The target is a DUF1798 family protein from Bacilli, and the site is a helical surface that mixes charged side chains with aliphatic and aromatic ones. The binder is a nanobody. All structures and binding effects described here are computed, not measured.

Target sequence: MLVWKQTTKLIEECEQCVARFWQMREEDRTPDFYGEVKPHADEIHMLLTEWQQEANQWIHRHQPKYMHTQQIASVSEAMEQFVVQSFYKETSKKRFLDAIHSTSYTLKNVERLLKEATQDAIEETND

Starting nanobody: EVQLVESGGGLVQAGGSLRLSCVASGITFIDHLMAWYRQPPGNERDWVATIYRTLKYYADSVKGRFTVSRDNAKNTLYLQMNSLEPEDTATYYCWDLRNSIWGQGTLVTVSS

Computed backbone of the complex, before any changes:
Amino acid sequence: MLVWKQTTKLIEECEQCVARFWQMREEDRTPDFYGEVKPHADEIHMLLTEWQQEANQWIHRHQPKYMHTQQIASVSEAMEQFVVQSFYKETSKKRFLDAIHSTSYTLKNVERLLKEATQDAIEETND
Amino acid sequence: EVQLVESGGGLVQAGGSLRLSCVASGITFIDHLMAWYRQPPGNERDWVATIYRTLKYYADSVKGRFTVSRDNAKNTLYLQMNSLEPEDTATYYCWDLRNSIWGQGTLVTVSS
């Protein structure tokens, strides 16, 4: 399922953001915006755009009880911001980590619901 | 079911050492970003240390005194705490980012 794979990749990006955030502070480094920040931010933007489209279609078709398009939009907005922020040592630790915790929690819930829907479809065909 | 269970907390005098463990069940956390946080009594949960693959990062307040490590064969994350101070008194939690799960915590009390 494409949206499941995209969700997993976004969770992996959350991990990379946290690691990058600390690495930039340890190195006391200013990033090259055009050489490293923008190319990565553009890649994640494309993934988020595609993911949001797939997730919203899945929500429309399955009407899950505990997942809504506003949560998908909120994840996309947060990730657009903290992917860039992860490159900069001046980023607030508390605000950044709070955004990571909230976003990764939502992404994990999306991943779990997609897994349950796959399992429910398998059980129906086996009955 | 994914669970994280911390252990190794207790009462220790200032200057002492403790080793905390966080055992994972229902997952393997090889290469997962894992972290230790702590919540002092009456305060918010504060970041302590992070491990990601071979990379390790520490809060300024614990740098040089605490060491995070993991044993993938035992699915266990460790926090070695040396030169403990009363300000280190807190409930310590482990966190797995990829599974978005916290342990229930282990209490560390450092007396003067």

Residues are numbered sequentially along each chain, not by an antibody scheme. One side of the target's site runs from Glu15 through Val18 and Trp22 to Glu26, and the other from Lys94 through His101 to Lys108. Every mutation is made in the nanobody, on the best design so far, called the template.

The first variant puts isoleucine in place of Leu33 in CDR1 and tyrosine in place of Leu97 in CDR3. Both leucines rest against the target's Glu15 and Val18, and Leu97 also reaches its Cys14 and Ser104. The pair is predicted to bind much more weakly. No reliable pose emerges, so a poor fit at either position could be responsible.

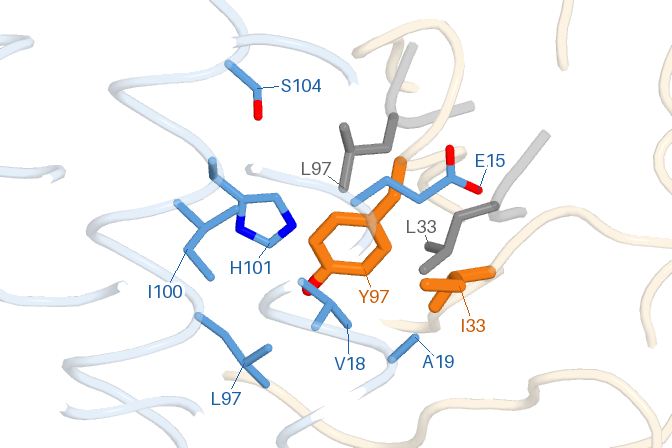
Ile33 and Tyr97 near target Glu15, Val18 and His101, with old side chains gray, new ones orange and target residues blue. Throughout, dashed lines are the polar contacts of just the one model drawn; a bond that most other predictions lack is treated as absent in the text.

Next comes arginine in place of Leu33, whose backbone also hydrogen-bonds to target Glu15. The result is a large predicted loss, with no dependable model of the complex. Although a glutamate is nearby, the spot beside target Val18 probably suits a compact hydrocarbon better than a long, charged chain.

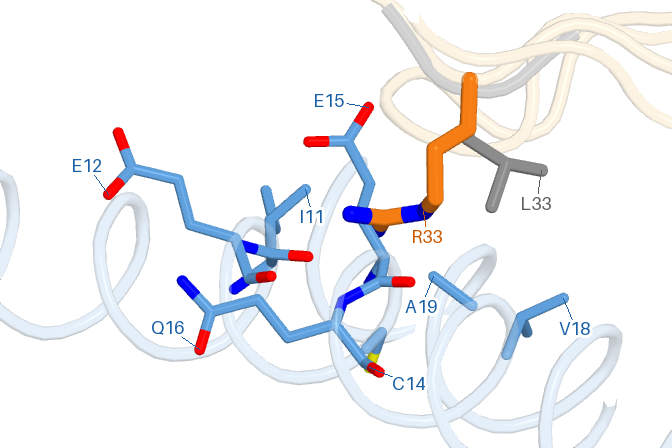
Arg33, overlaid on the template's pose, near target Glu15 and Val18.

Arginine in place of Tyr57 in CDR2 is combined with methionine in place of Leu97. The tyrosine lies against target Trp22, Gln23 and Glu26 and hydrogen-bonds to Gln23, while the leucine covers target Val18. This variant is expected to reduce affinity sharply. It cannot be placed with confidence, and the cost of losing the ring cannot be separated from that of losing leucine's shape.

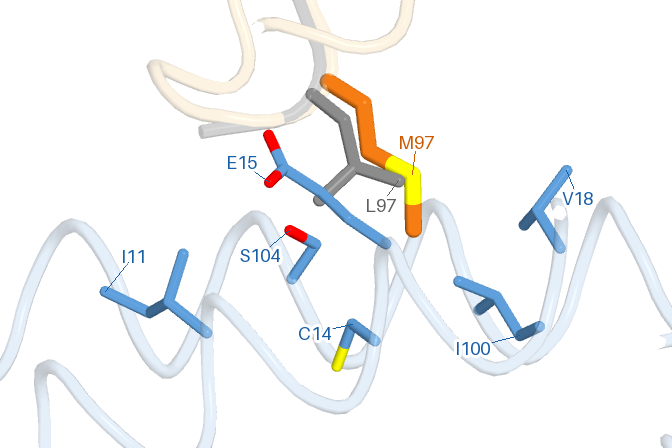
Methionine in place of Leu97, near target Cys14, Val18 and Ile100.

Another variant has histidine in place of Leu33 and lysine in place of Arg98 in CDR3. Both original residues touch target Glu15, the arginine through a salt bridge. The mutations are predicted to destabilize the complex greatly, and the pose is uncertain. Lysine keeps the charge, so the cause may be arginine's lost hydrogen-bonding geometry, the polar ring at 33, or both.

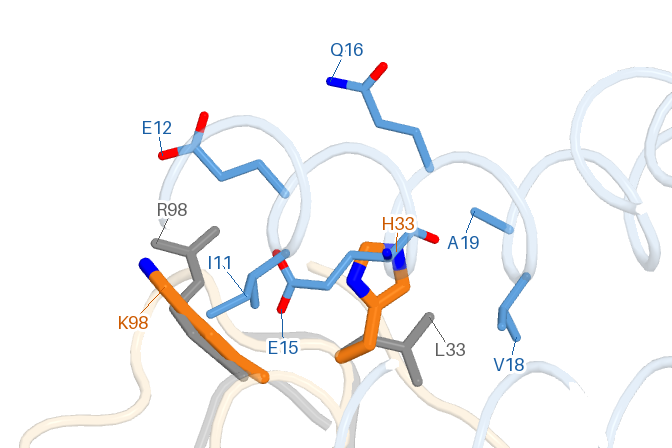
His33 and Lys98, overlaid on the template's pose, near target Glu12, Glu15 and Val18.

Tryptophan in place of His32, a CDR1 residue that only grazes target Glu15, comes with phenylalanine in place of the salt-bridging Arg98. Much weaker binding is predicted. There is no trustworthy pose, but two uncharged aromatics plausibly leave Glu15 crowded and without its partner.

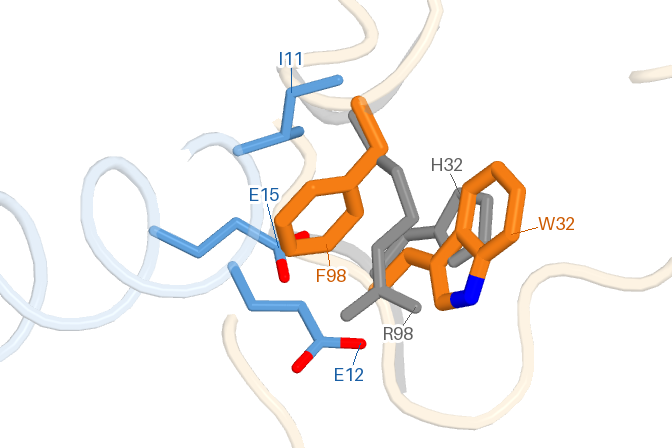
Trp32 and Phe98, overlaid on the template's pose, near target Ile11, Glu12 and Glu15.

Phenylalanine in place of Tyr52, which meets target Glu15 and Ala19 from CDR2, is paired with leucine in place of Arg98, the partner of Glu15. The predicted loss is large, and the binding geometry is unresolved. Removal of the salt bridge is a likely cause, though the missing tyrosine hydroxyl may also matter.

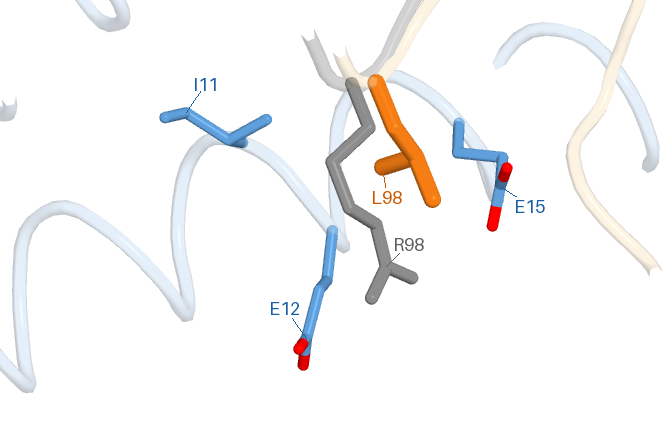
Leucine in place of Arg98, near target Ile11, Glu12 and Glu15.

Valine in place of Tyr57 changes the residue spanning target Trp22, Gln23 and Glu26. Predicted affinity is about the same, and the starting design remains the template. Valine touches Trp22 and Glu26 but not Gln23, suggesting that the tyrosine's hydrogen bond adds little on balance.

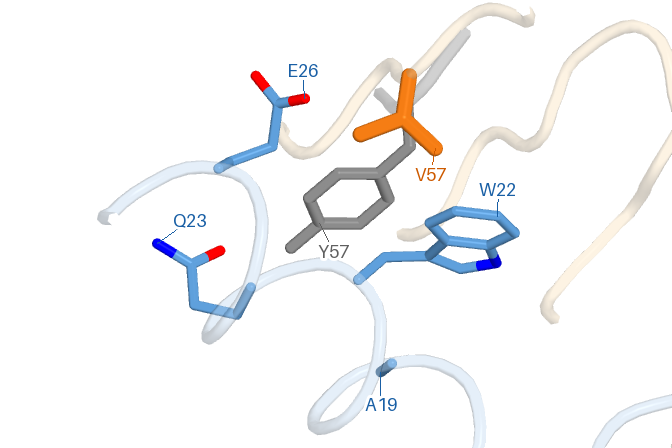
Valine in place of Tyr57, near target Trp22, Gln23 and Glu26.

Within CDR3, asparagine in place of Trp95 accompanies alanine in place of Ser100. The tryptophan leans on target His101, and the serine on target Tyr105 and Lys108. This variant is predicted to bind more tightly and becomes the template. Ala100 keeps the serine's contacts, while Asn95 hardly reaches His101. The binder's Leu97 leaves target Cys14, meets His101 and gains a backbone hydrogen bond to target Ser104. Removing the bulky ring may let the loop settle, although neither mutation is tested alone.

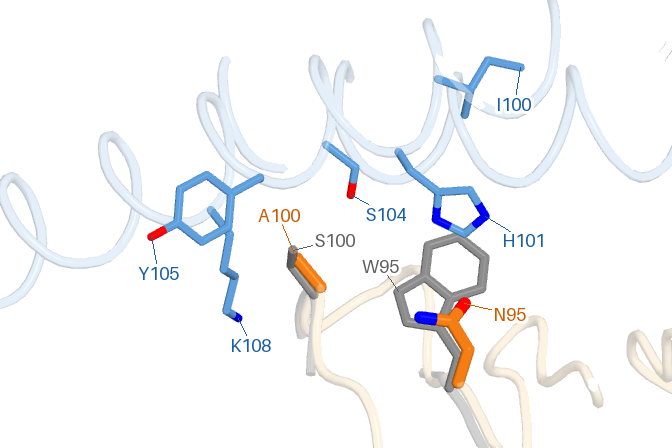
Asn95 and Ala100 near target His101, Tyr105 and Lys108.

Tryptophan then goes in place of Tyr57, which in this template contacts target Trp22 and Gln23. The mutation is expected to enhance affinity and is carried forward. Trp57 retains both contacts and the hydrogen bond to Gln23, and adds target Ala19. Its larger ring probably covers more of the helix while still offering a hydrogen-bond donor.

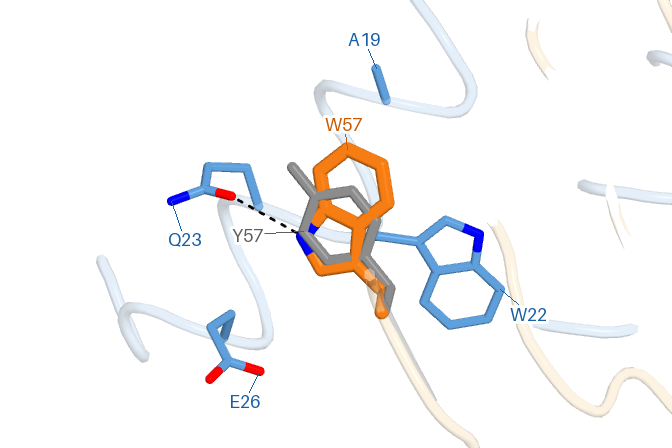
Tryptophan in place of Tyr57, near target Ala19, Trp22 and Gln23.

Histidine in place of Leu97 alters a side chain now surrounded by target Glu15, Val18, Ile100 and His101. It is predicted to destabilize the complex severely, and no convincing pose is found. A flat, polar ring appears to be a poor match for the hydrocarbon surface of Val18 and Ile100.

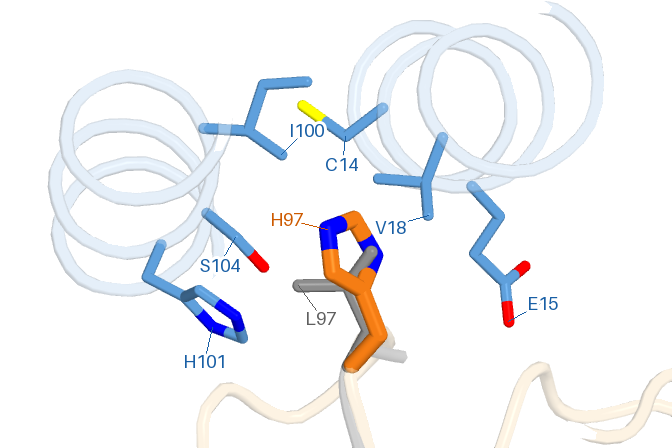
His97, overlaid on the template's pose, near target Val18, Ile100 and His101.

Aspartate goes in place of Asn99, a CDR3 residue that hydrogen-bonds to target Lys108 and has a backbone hydrogen bond with target Arg112. Predicted binding is essentially unchanged, so Asn99 stays. Aspartate forms a salt bridge with Lys108 but loses the Arg112 bond, and the two effects may cancel.

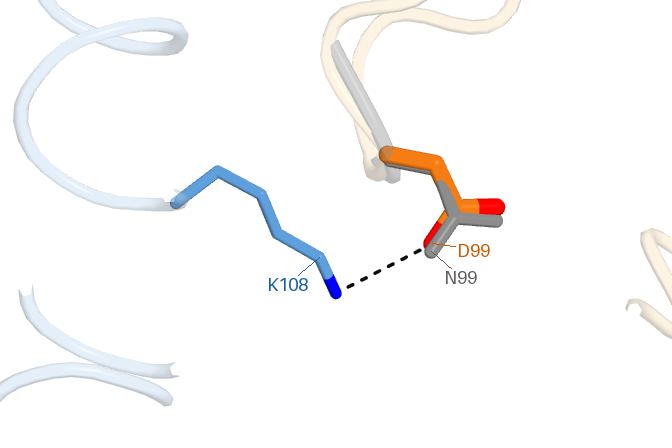
Aspartate in place of Asn99, beside target Lys108.

One variant puts isoleucine in place of both Trp57, on the patch around target Trp22, and Leu97, between target Val18 and His101. It is predicted to bind more weakly. Ile57 touches only target Trp22 and Glu26, Ile97 loses Val18, and the binder's Asp96 comes near the like-charged target Glu15. Reduced packing and charge repulsion may both contribute, despite some new contacts elsewhere.

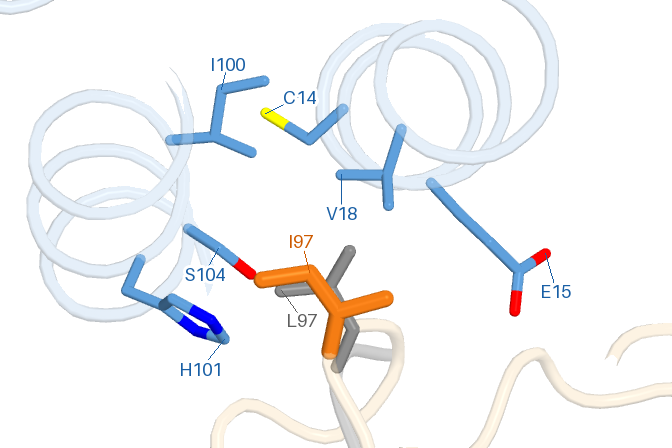
Isoleucine in place of Leu97, near target Val18, Ile100 and Ser104.

In CDR2, lysine in place of Arg53 is combined with isoleucine in place of Lys56. Neither original residue makes lasting contact with the target. The outcome is a predicted gain, and both mutations enter the template. The new residues do not engage the target consistently either, so the contacts leave this gain unexplained.

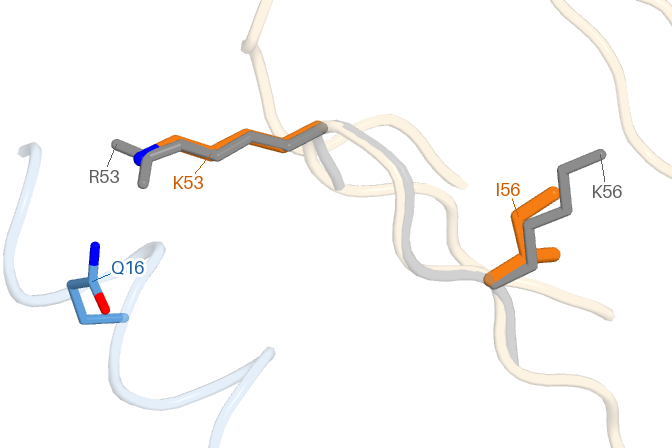
Lys53 and Ile56, shown with target Gln16.

Methionine in place of Trp57 comes with tyrosine in place of Leu97. The tryptophan now spans target Ala19, Trp22, Gln23 and Glu26, and the leucine sits against target Val18 and Ile100. Affinity is expected to fall steeply. Met57 retains only Trp22. Tyr97 hydrogen-bonds to target His101 but gives up Glu15, Ile100 and the backbone bond to Ser104, and the binder's Asn99 loses its bond to target Lys108. The larger ring may displace CDR3, with thinner packing at 57 possibly adding to the cost.

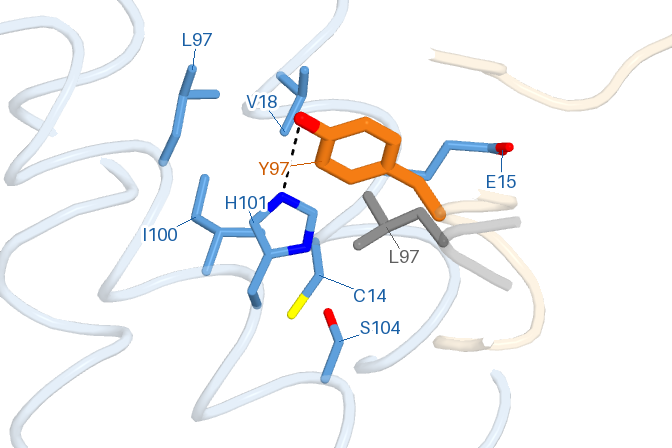
Tyrosine in place of the binder's Leu97, near target Val18, His101 and Ser104.

Isoleucine in place of Leu55, a CDR2 residue that just brushes target Gln23, is paired with glycine in place of Leu97, the neighbor of target Val18 and Ile100. The variant is predicted to bind far more weakly and has no reliable pose. Glycine is the likelier cause, since it removes a central side chain and loosens the loop.

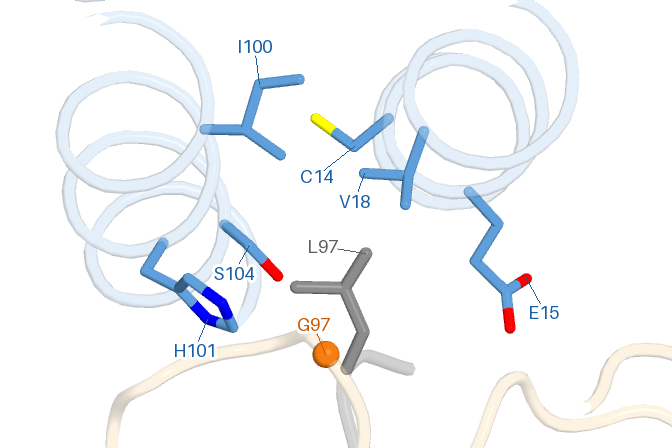
Gly97, overlaid on the template's pose, near target Val18, Ile100 and His101.

Tyrosine in place of Trp57, beside target Trp22, and tryptophan in place of Asn95, scarcely in reach of target His101, restore two starting residues. Together they are expected to reduce affinity. Tyr57 lacks the contacts with target Ala19 and Glu26. Trp95 regains His101, while the binder's Leu97 returns to target Cys14 and loses His101 and the Ser104 bond. Because Ala100 is still present, this suggests that position 95 governs how Leu97 sits.

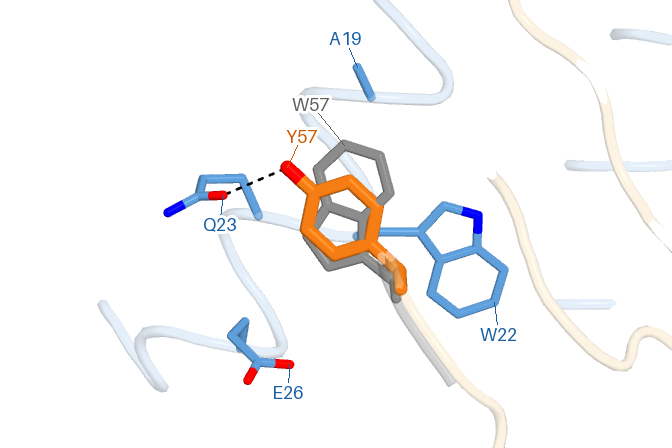
Tyrosine in place of Trp57, near target Ala19, Trp22 and Glu26.

Tyrosine in place of Trp57 is also combined with proline in place of Leu97, changing the residues that cover target Trp22 and Val18 respectively. A large predicted loss follows, without a well-defined pose. Proline is shorter than leucine, restricts the backbone and has no amide hydrogen, so it could disrupt both the packing and the bond to target Ser104.

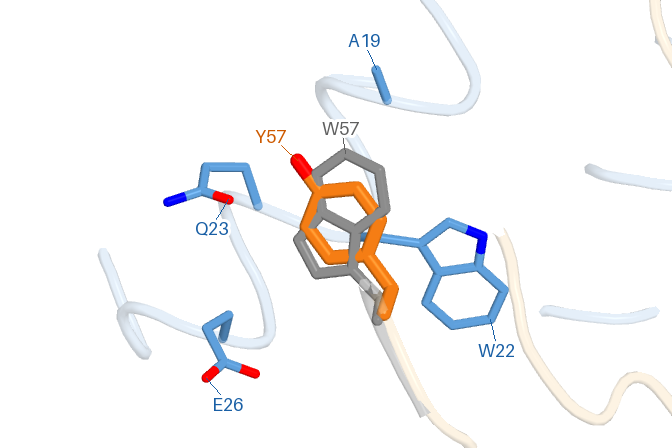
Tyr57, overlaid on the template's pose, near target Trp22, Gln23 and Glu26.

The best design overall carries Lys53, Ile56, Trp57, Asn95 and Ala100. It is predicted to bind much more tightly than the starting nanobody, and its interface is modelled with confidence.

Final nanobody: EVQLVESGGGLVQAGGSLRLSCVASGITFIDHLMAWYRQPPGNERDWVATIYKTLIWYADSVKGRFTVSRDNAKNTLYLQMNSLEPEDTATYYCNDLRNAIWGQGTLVTVSS

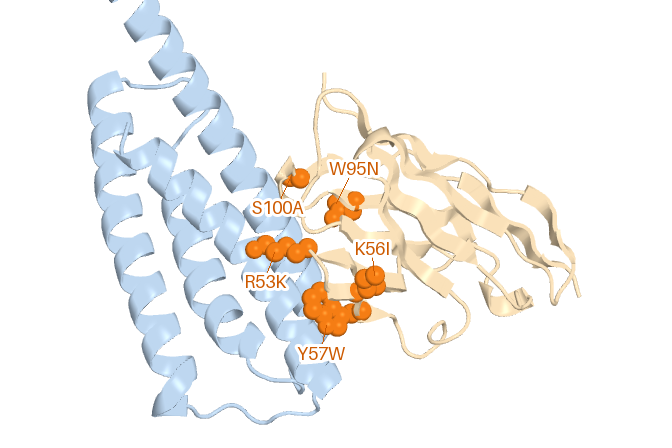
The final complex, with the target pale blue, the binder pale orange and the side chains that differ from the start as orange spheres.

The predictions favor a binder with leucine at 97, seated against target Val18, Ile100 and His101, and the smaller pairing of Asn95 and Ala100 around it. At 57 they favor tryptophan, whose broad ring covers the target from Ala19 to Glu26. Target Glu15 appears best served by Leu33 and the Arg98 salt bridge, although Arg98 is never changed alone. Position 99 accepts asparagine or aspartate opposite target Lys108, and Lys53 with Ile56 helps for reasons that remain unclear. The binder's framework adds contacts that no variant tests: Tyr37 and Trp102 with target His101, Glu44 with target Lys94, and Trp47 with target Trp22. The changes to avoid, on these predictions, are replacing Leu97, putting a charged or polar residue at 33, and removing the arginine at 98.